# Substitutions in a minibinder against ribosomal protein uL10

The target is large ribosomal subunit protein uL10 from Chlamydiota, possibly a single domain of it.

Target sequence: MRQEKQLLLNEIKEKINGSKALVLAQYRSLEPNVSADLRANLEQTGAELEVVKKRILLKAAESAGITLNTFDMQGHIAVVFASQDPIPATKVIYKFCQDNEKNVEVVGGCFEGEICSAADVKQISQLPGKEEMQAQFLSVLEAPMAQMLSVVQSLLTSVMYCLDNKSQQENS

Starting minibinder: SEYMKQPEAFKEAQRIANENRRLNEEVEAKAGEEGEVEAKLKMILINFKTIIILTILFHKYFLQ

Modelled complex:
Amino acid sequence: MRQEKQLLLNEIKEKINGSKALVLAQYRSLEPNVSADLRANLEQTGAELEVVKKRILLKAAESAGITLNTFDMQGHIAVVFASQDPIPATKVIYKFCQDNEKNVEVVGGCFEGEICSAADVKQISQLPGKEEMQAQFLSVLEAPMAQMLSVVQSLLTSVMYCLDNKSQQENS
Amino acid sequence: SEYMKQPEAFKEAQRIANENRRLNEEVEAKAGEEGEVEAKLKMILINFKTIIILTILFHKYFLQ
Repeated sequence: MRQEKQLLLNEIKEKINGSKALVLAQYRSLEPNVSADLRANLEQTGAELEVVKKRILLKAAESAGITLNTFDMQGHIAVVFASQDPIPATKVIYKFCQDNEKNVEVVGGCFEGEICSAADVKQISQLPGKEEMQAQFLSVLEAPMAQMLSVVQSLLTSVMYCLDNKSQQENS
Repeated sequence: SEYMKQPEAFKEAQRIANENRRLNEEVEAKAGEEGEVEAKLKMILINFKTIIILTILFHKYFLQ
């Protein structure tokens, strides 16, 4: 194998190993400024975009222990490497594919070592991000906490009222 | 995988919160029968148990 090809394979292998999730999109053509916007949006989510040939991607994935040959891919594939929370990155790439259906199409992905179809990626793109889900979960705690504090305050007020009434009766 | 389980954890948290609300309403409805102080003590216990359960659930699915 040529040295240049091996260096590219090693780079892709390192990115696969360093990421929690991969999103694969069929890449037909994009203008450079539209592609730069996608890269910027993905970088805001902590993800990285790399466009590679199918053969290079398949070889790198095999060397990393992942089998991607089940996907129907041709030519160049846009691979999103998500190192942190893959859900925001998946939303960005899926929305981008919806906006550019003729030029870019999600074909699948690999989430934590599990091969996912395009339908699975769509379902994942609809999930709240980890931070958003944590915030929603914590908001569920507000109701019982507020209720408990309200009841404690009401109980203390009732006890104080009873004691005040008895003191007035005894003094009278 | 893990990402598919977090929405289920949130749904379980909402179910637990809804049950907590139902139990508080039930205790309030019976307050005239059992005494106001006893009802309030039961409500404190119900809400405390719910807070503990939700905290454990949050730790299990979001802090690991």

All structures and binding changes described here are computed predictions, not measurements.

1. What's the verdict on Ser1Lys, at the binder's tip, where serine only grazes the target's Phe111, Glu112 and Glu114? Unfavourable, with weaker predicted binding. A positive charge might seem suited to those glutamates, but the variant cannot be placed reliably on the target, so the cause is unclear. The starting sequence remains the working design.

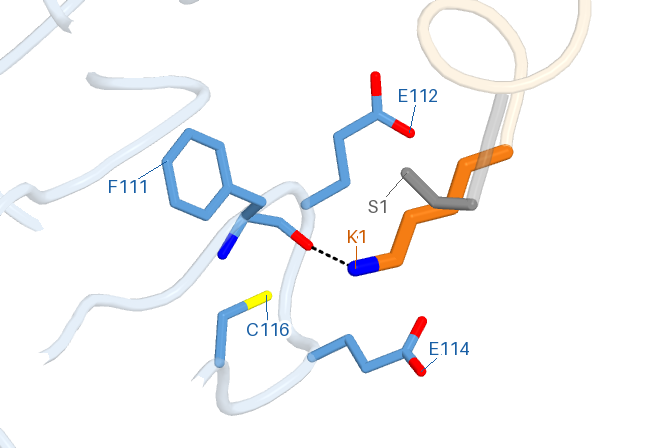
Ser1Lys near the target's Phe111, Glu112 and Glu114, with the old side chain gray, the new one orange and target residues blue. Throughout, dashed lines are the polar contacts of just the one model drawn; some don't hold up in repeat predictions, and the text doesn't count them.

2. Are Tyr3Arg, Leu54Phe and Phe62His together expected to enhance or reduce affinity? In helix 1, Tyr3 lies against the target's Pro86, Ile87 and Glu112, hydrogen bonding to the last. In helix 2, Leu54 meets the target's Leu141, and Phe62 its Met133, Gln134 and Phe137. The set is expected to reduce affinity and is dropped. No dependable pose emerges, though putting polar groups on largely greasy surfaces is a plausible cost.

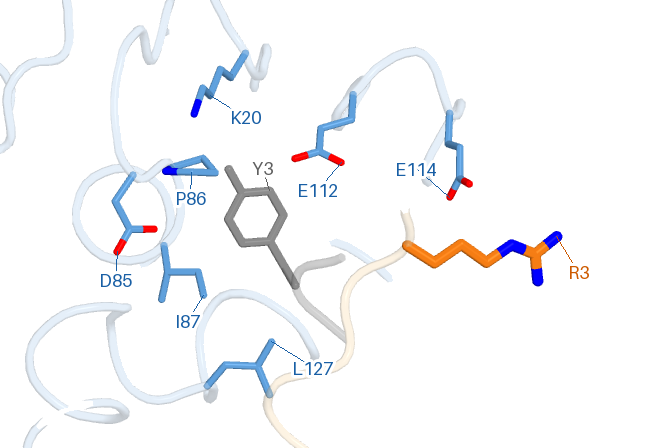
Tyr3Arg with the target's Pro86, Ile87 and Glu112.

3. Would you expect Ser1Ile, Lys40Arg and Leu57Val to help the binder engage? Ser1 is peripheral, while Leu57 touches the target's Phe137. Lys40, in helix 2, lies along the target's Val151, Ser154 and Leu155 and hydrogen bonds to Ser154 and Ser158. No, the prediction is that they hinder engagement, so none is kept. The modelled complex is too uncertain to single out a culprit.

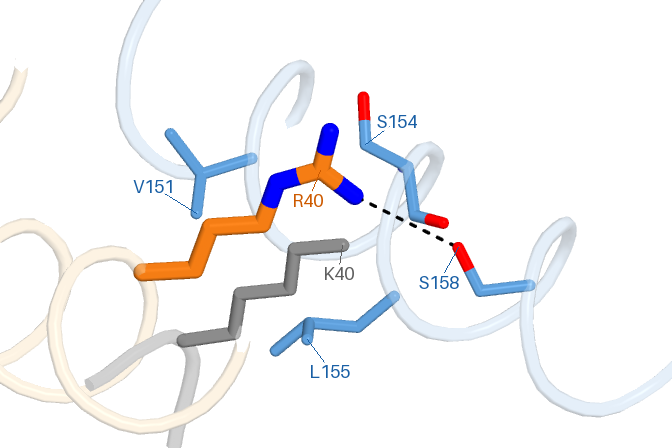
Lys40Arg with the target's Val151, Ser154, Leu155 and Ser158.

4. Would Asn20Glu, at a helix 1 position that just brushes the target's Pro144, make a stronger or a weaker candidate? Weaker, the prediction suggests, and Asn20 stays. A charge may be unwelcome beside this nonpolar patch, but there is no trustworthy pose to check that against.

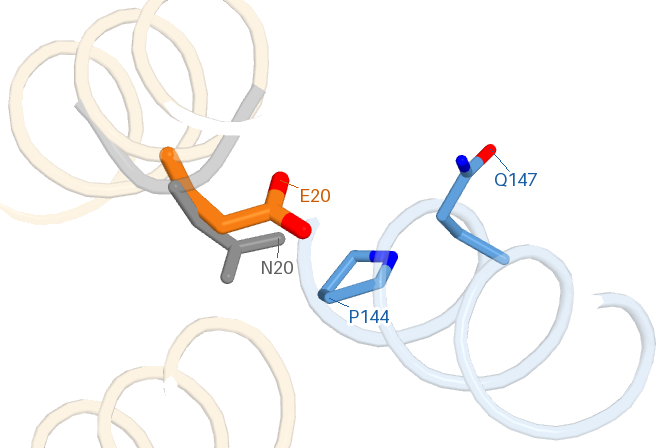
Asn20Glu near the target's Pro144 and Gln147.

5. How would Pro7Phe affect the bound state, given that this helix 1 proline contacts only the target's Leu127? The bound state is predicted to be stabilised, and this becomes the working design. Phe7 keeps Leu127 and reaches the target's Pro128 and Met133. The binder's Tyr3 also shifts, giving up some earlier packing to meet Leu127 and Met133 and hydrogen bond to the Pro128 backbone. The larger ring probably covers this hydrophobic patch better, and removing proline may also steady the helix.

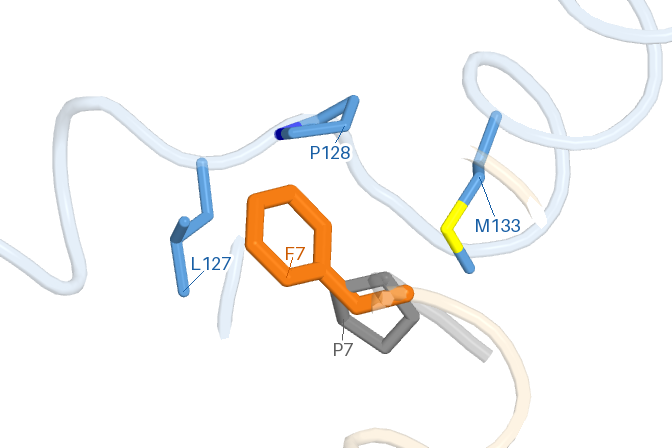
Pro7Phe with the target's Leu127, Pro128 and Met133.

6. Do Glu2Asp, Met4Phe and Lys11Gln, all at helix 1 positions without lasting target contact, make the binder stickier? Yes, stickier in the model, and all three join the working design. Phe4 settles against the target's Phe111, the Asp2 backbone hydrogen bonds to its Glu112, and Gln11 stays uninvolved. The aromatic pairing is an appealing explanation, although the credit cannot be divided.

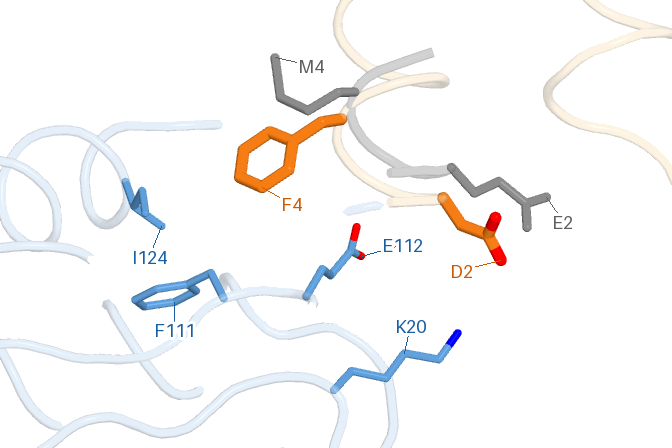
Glu2Asp and Met4Phe near the target's Phe111 and Glu112.

7. What's the verdict on Tyr3Phe, Leu57Phe and Phe62Trp? Tyr3 now sits among the target's Ile87, Leu127, Lys130 and Met133, bonding to Glu112 through its backbone and to the Pro128 backbone through its side chain. Leu57 and Phe62 both touch the target's Phe137. Strongly unfavourable, with much weaker predicted binding, so the set is discarded. Lacking a hydroxyl, Phe3 loses the Pro128 bond, along with Lys130 and Met133. Neither Phe57 nor Trp62 holds on to Phe137, so either end of the interface could be responsible.

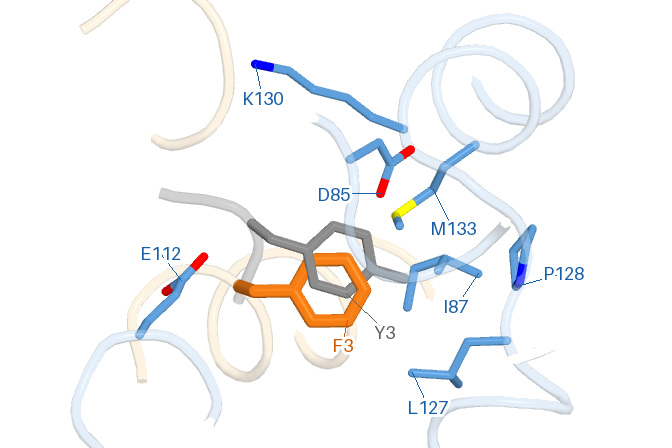
Tyr3Phe with the target's Ile87, Glu112, Leu127, Pro128 and Met133.

8. Are Phe4Met, Gln14Asp and Phe48Met expected to enhance or reduce affinity? Phe4 rests on the target's Phe111, Gln14 skims its Val140, and Phe48 meets its Met148. They are expected to reduce it and are not adopted. Met48 retains Met148, but Met4 and Asp14 make no sustained contact, and the binder's Tyr3 loses its backbone bond to the target's Glu112. This fits a useful role for the ring at position 4 without isolating it.

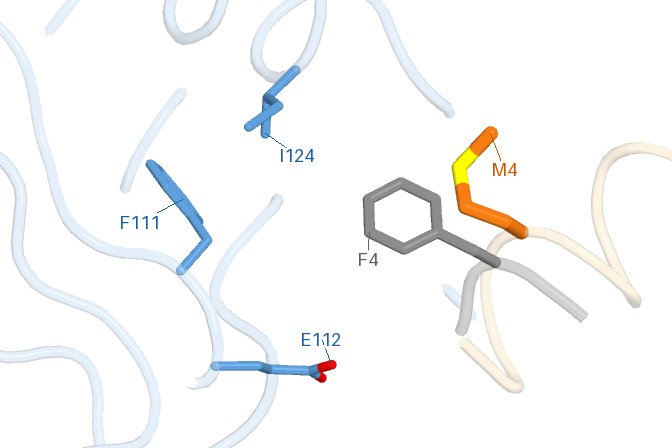
Phe4Met near the target's Phe111, Glu112 and Ile124.

9. Would you expect Val27Ala, at a helix 1 position with no regular target contact, to help engagement? No, predicted engagement seems essentially unaffected, and Val27 is retained. Alanine makes no contact either, which probably explains the indifference.

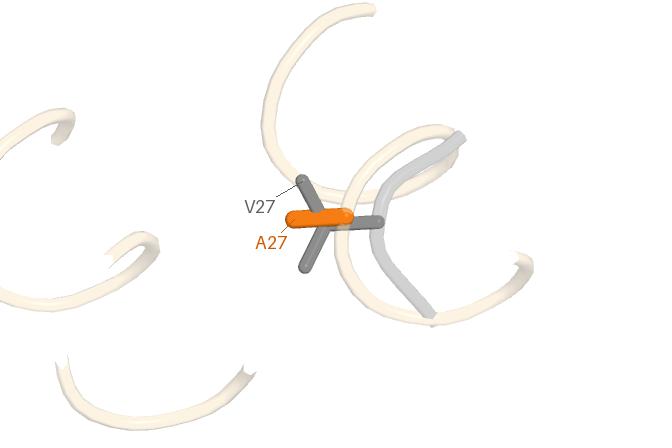
Val27Ala, with no target residue near enough to draw.

10. Would Ala13Leu, where a helix 1 methyl group meets the target's Phe137, make a stronger or a weaker candidate? Much weaker, by prediction, so alanine stays. Leu13 touches the target's Gln136 and Val140 as well as Phe137, but the binder's Tyr3 loses its hydrogen bonds to the target's Glu112 and Pro128. Extra bulk seems to nudge helix 1 out of position, so a local gain in contact can carry a distant cost.

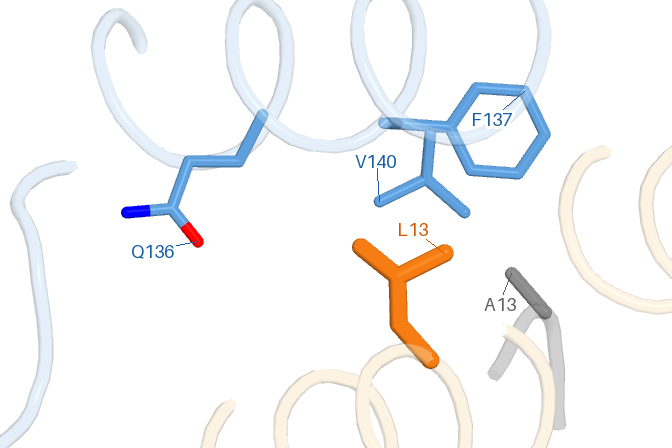
Ala13Leu with the target's Gln136, Phe137 and Val140.

11. How would Tyr3Ala, Phe7Leu and Asn47Phe affect the bound state? Tyr3 and Phe7 share the target's patch around Leu127, Pro128 and Met133, while Asn47 in helix 2 meets its Pro144, Gln147 and Met148. The modelled bound state is greatly destabilised, and the working design stands. Ala3 hardly reaches the target, Leu7 keeps only Leu127, and the binder's Phe4 leaves the target's Phe111. Phe47 keeps the same neighbours as asparagine, so the lost helix 1 rings are the likelier cause.

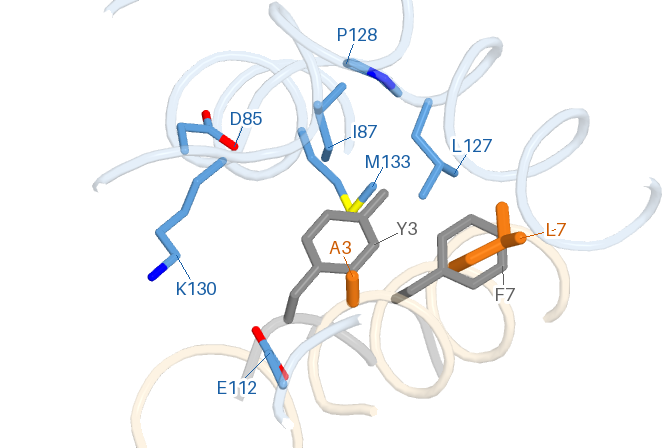
Tyr3Ala and Phe7Leu with the target's Leu127, Pro128 and Met133.

12. Do Tyr3Phe, Met43Leu and Phe62Trp make the binder stickier? Tyr3 bonds to the target's Glu112 and Pro128, Met43 touches its Val151, and Phe62 covers its Met133, Gln134 and Phe137. No, the variant is predicted to be far less sticky and is set aside. Leu43 and Trp62 preserve their contacts, whereas Phe3 makes neither hydrogen bond and the binder's Phe7 slips off Pro128. Suspicion falls on the missing hydroxyl, though Trp62 accompanies Tyr3Phe both here and in variant 7.

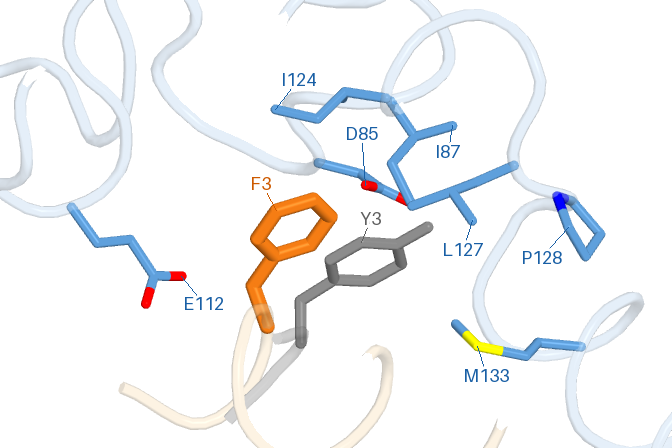
Tyr3Phe with the target's Ile87, Ile124, Leu127 and Pro128.

13. What's the verdict on Ser1Gln, Tyr3Ile and Phe58Leu? Ser1 grazes the target's Glu112, Tyr3 bridges its Ile87 and Pro128 loops, and Phe58 in helix 2 spans its Gln134, Phe137 and Leu138. Very unfavourable: predicted binding falls sharply, and nothing is carried forward. Gln1 picks up the target's Glu114, but Ile3 touches only Ile87 and Glu112, without hydrogen bonds, and Leu58 keeps only Phe137. The smaller aliphatic side chains apparently cannot match the reach of the rings.

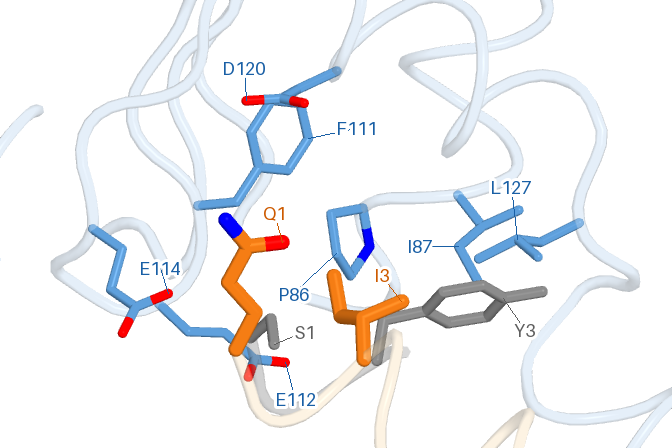
Ser1Gln and Tyr3Ile near the target's Ile87, Glu112 and Glu114.

14. Are Ala17Gly, Gly32Ala and Val37Ile expected to enhance or reduce affinity? In helix 1, Ala17 skims the target's Val140 and Gly32 has no stable contact, while Val37 in helix 2 touches the target's Leu155. They are expected to enhance it, giving a new working design. The substituted positions keep the same partners, but the binder's Tyr3, Phe4 and Leu54 gain the target's Pro86, Glu112 and Phe137, respectively. Fuller packing by isoleucine or a subtle resettling of the helices could contribute, though the contacts do not settle which.

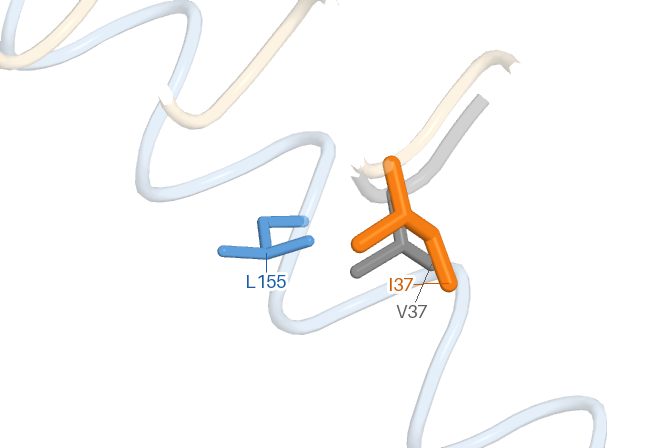
Val37Ile with the target's Leu155.

15. Would you expect Glu8Ala, Lys40His and Phe48Leu to help engagement? Glu8 has no steady partner, Lys40 hydrogen bonds to the target's Ser154 and Ser158, and Phe48 meets its Met148. No, engagement is predicted to be about the same, and the working design is unchanged. Leu48 still touches Met148, while His40 keeps the target's Val151 and Ser154 but loses Leu155 and the serine bonds. Those bonds may be dispensable, unless another substitution compensates.

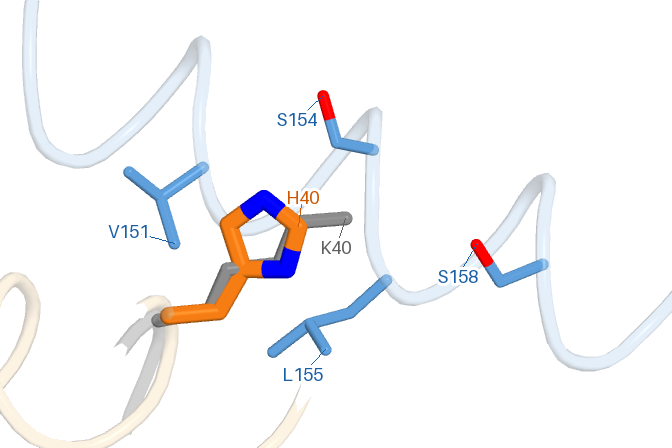
Lys40His with the target's Val151, Ser154, Leu155 and Ser158.

16. Would Ala13Arg, again replacing the methyl group against the target's Phe137, make a stronger or a weaker candidate? Far weaker, according to the prediction, and it is not kept. No reliable pose is found. Since greasy leucine and charged arginine both fare badly here, size is the simplest shared explanation.

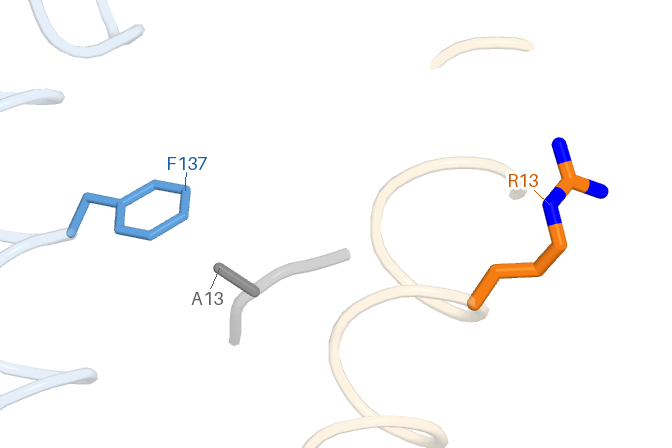
Ala13Arg beside the target's Phe137.

17. How would Tyr3His affect the bound state? Tyr3 currently contacts the target's Pro86, Ile87, Lys130 and Met133 and bonds to its Glu112 and Pro128. The bound state is predicted to be greatly destabilised, so tyrosine stays. His3 keeps Pro86 and Ile87 and hydrogen bonds to the target's Asp85, but loses the other partners. This lone substitution suggests that a shorter polar ring cannot span the site as tyrosine does.

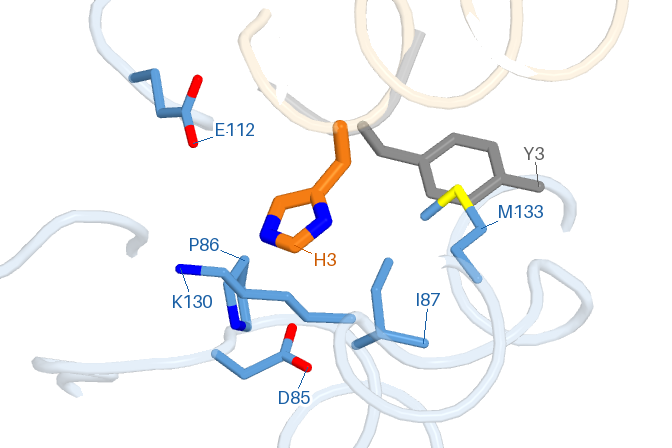
Tyr3His with the target's Asp85, Pro86, Ile87, Lys130 and Met133.

The best design overall is variant 14, carrying Glu2Asp, Met4Phe, Pro7Phe, Lys11Gln, Ala17Gly, Gly32Ala and Val37Ile. Its interface is modelled confidently, and its predicted binding is far better than that of the starting design.

Final sequence: SDYFKQFEAFQEAQRIGNENRRLNEEVEAKAAEEGEIEAKLKMILINFKTIIILTILFHKYFLQ

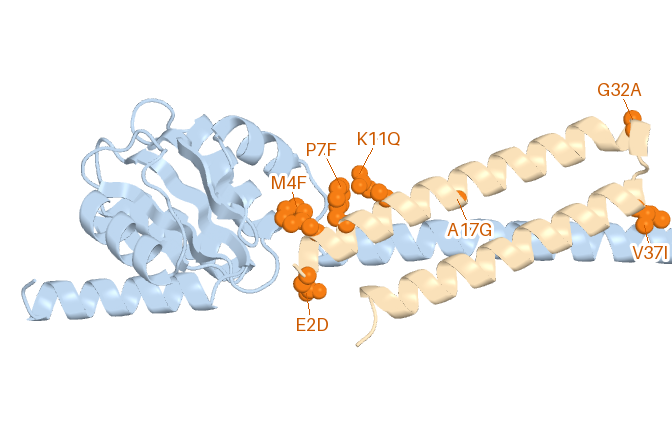
The final complex, with the target pale blue, the binder pale orange and side chains that differ from the start shown as orange spheres.

So what does this target want? The predictions favour an aromatic cluster early in binder helix 1. Tyrosine suits position 3, where its ring packs and its hydroxyl reaches the target's Pro128 backbone, and every variant replacing it fares worse. Phenylalanine suits position 7, against the target's Leu127, Pro128 and Met133, and probably position 4, against its Phe111. Further along, the binder's Phe10 and small Ala13 face the target's Phe137.

Helix 2 supplies a mostly hydrophobic stripe. The binder's Ile37, Leu41, Met43, Ile44, Phe48 and Ile51 cover the target from Pro144 to Leu155, while Leu54, Leu57, Phe58 and Phe62 surround the target's Phe137. Evidence here comes only from combined substitutions or unchanged residues, and binder positions 40 and 48 appear to allow some latitude.

The predictions argue against bulk at binder position 13, against trading away the helix 1 rings and, less clearly, against lysine at position 1 or glutamate at position 20. Above all, they disfavour new contacts that come at the expense of Tyr3's seat on the target.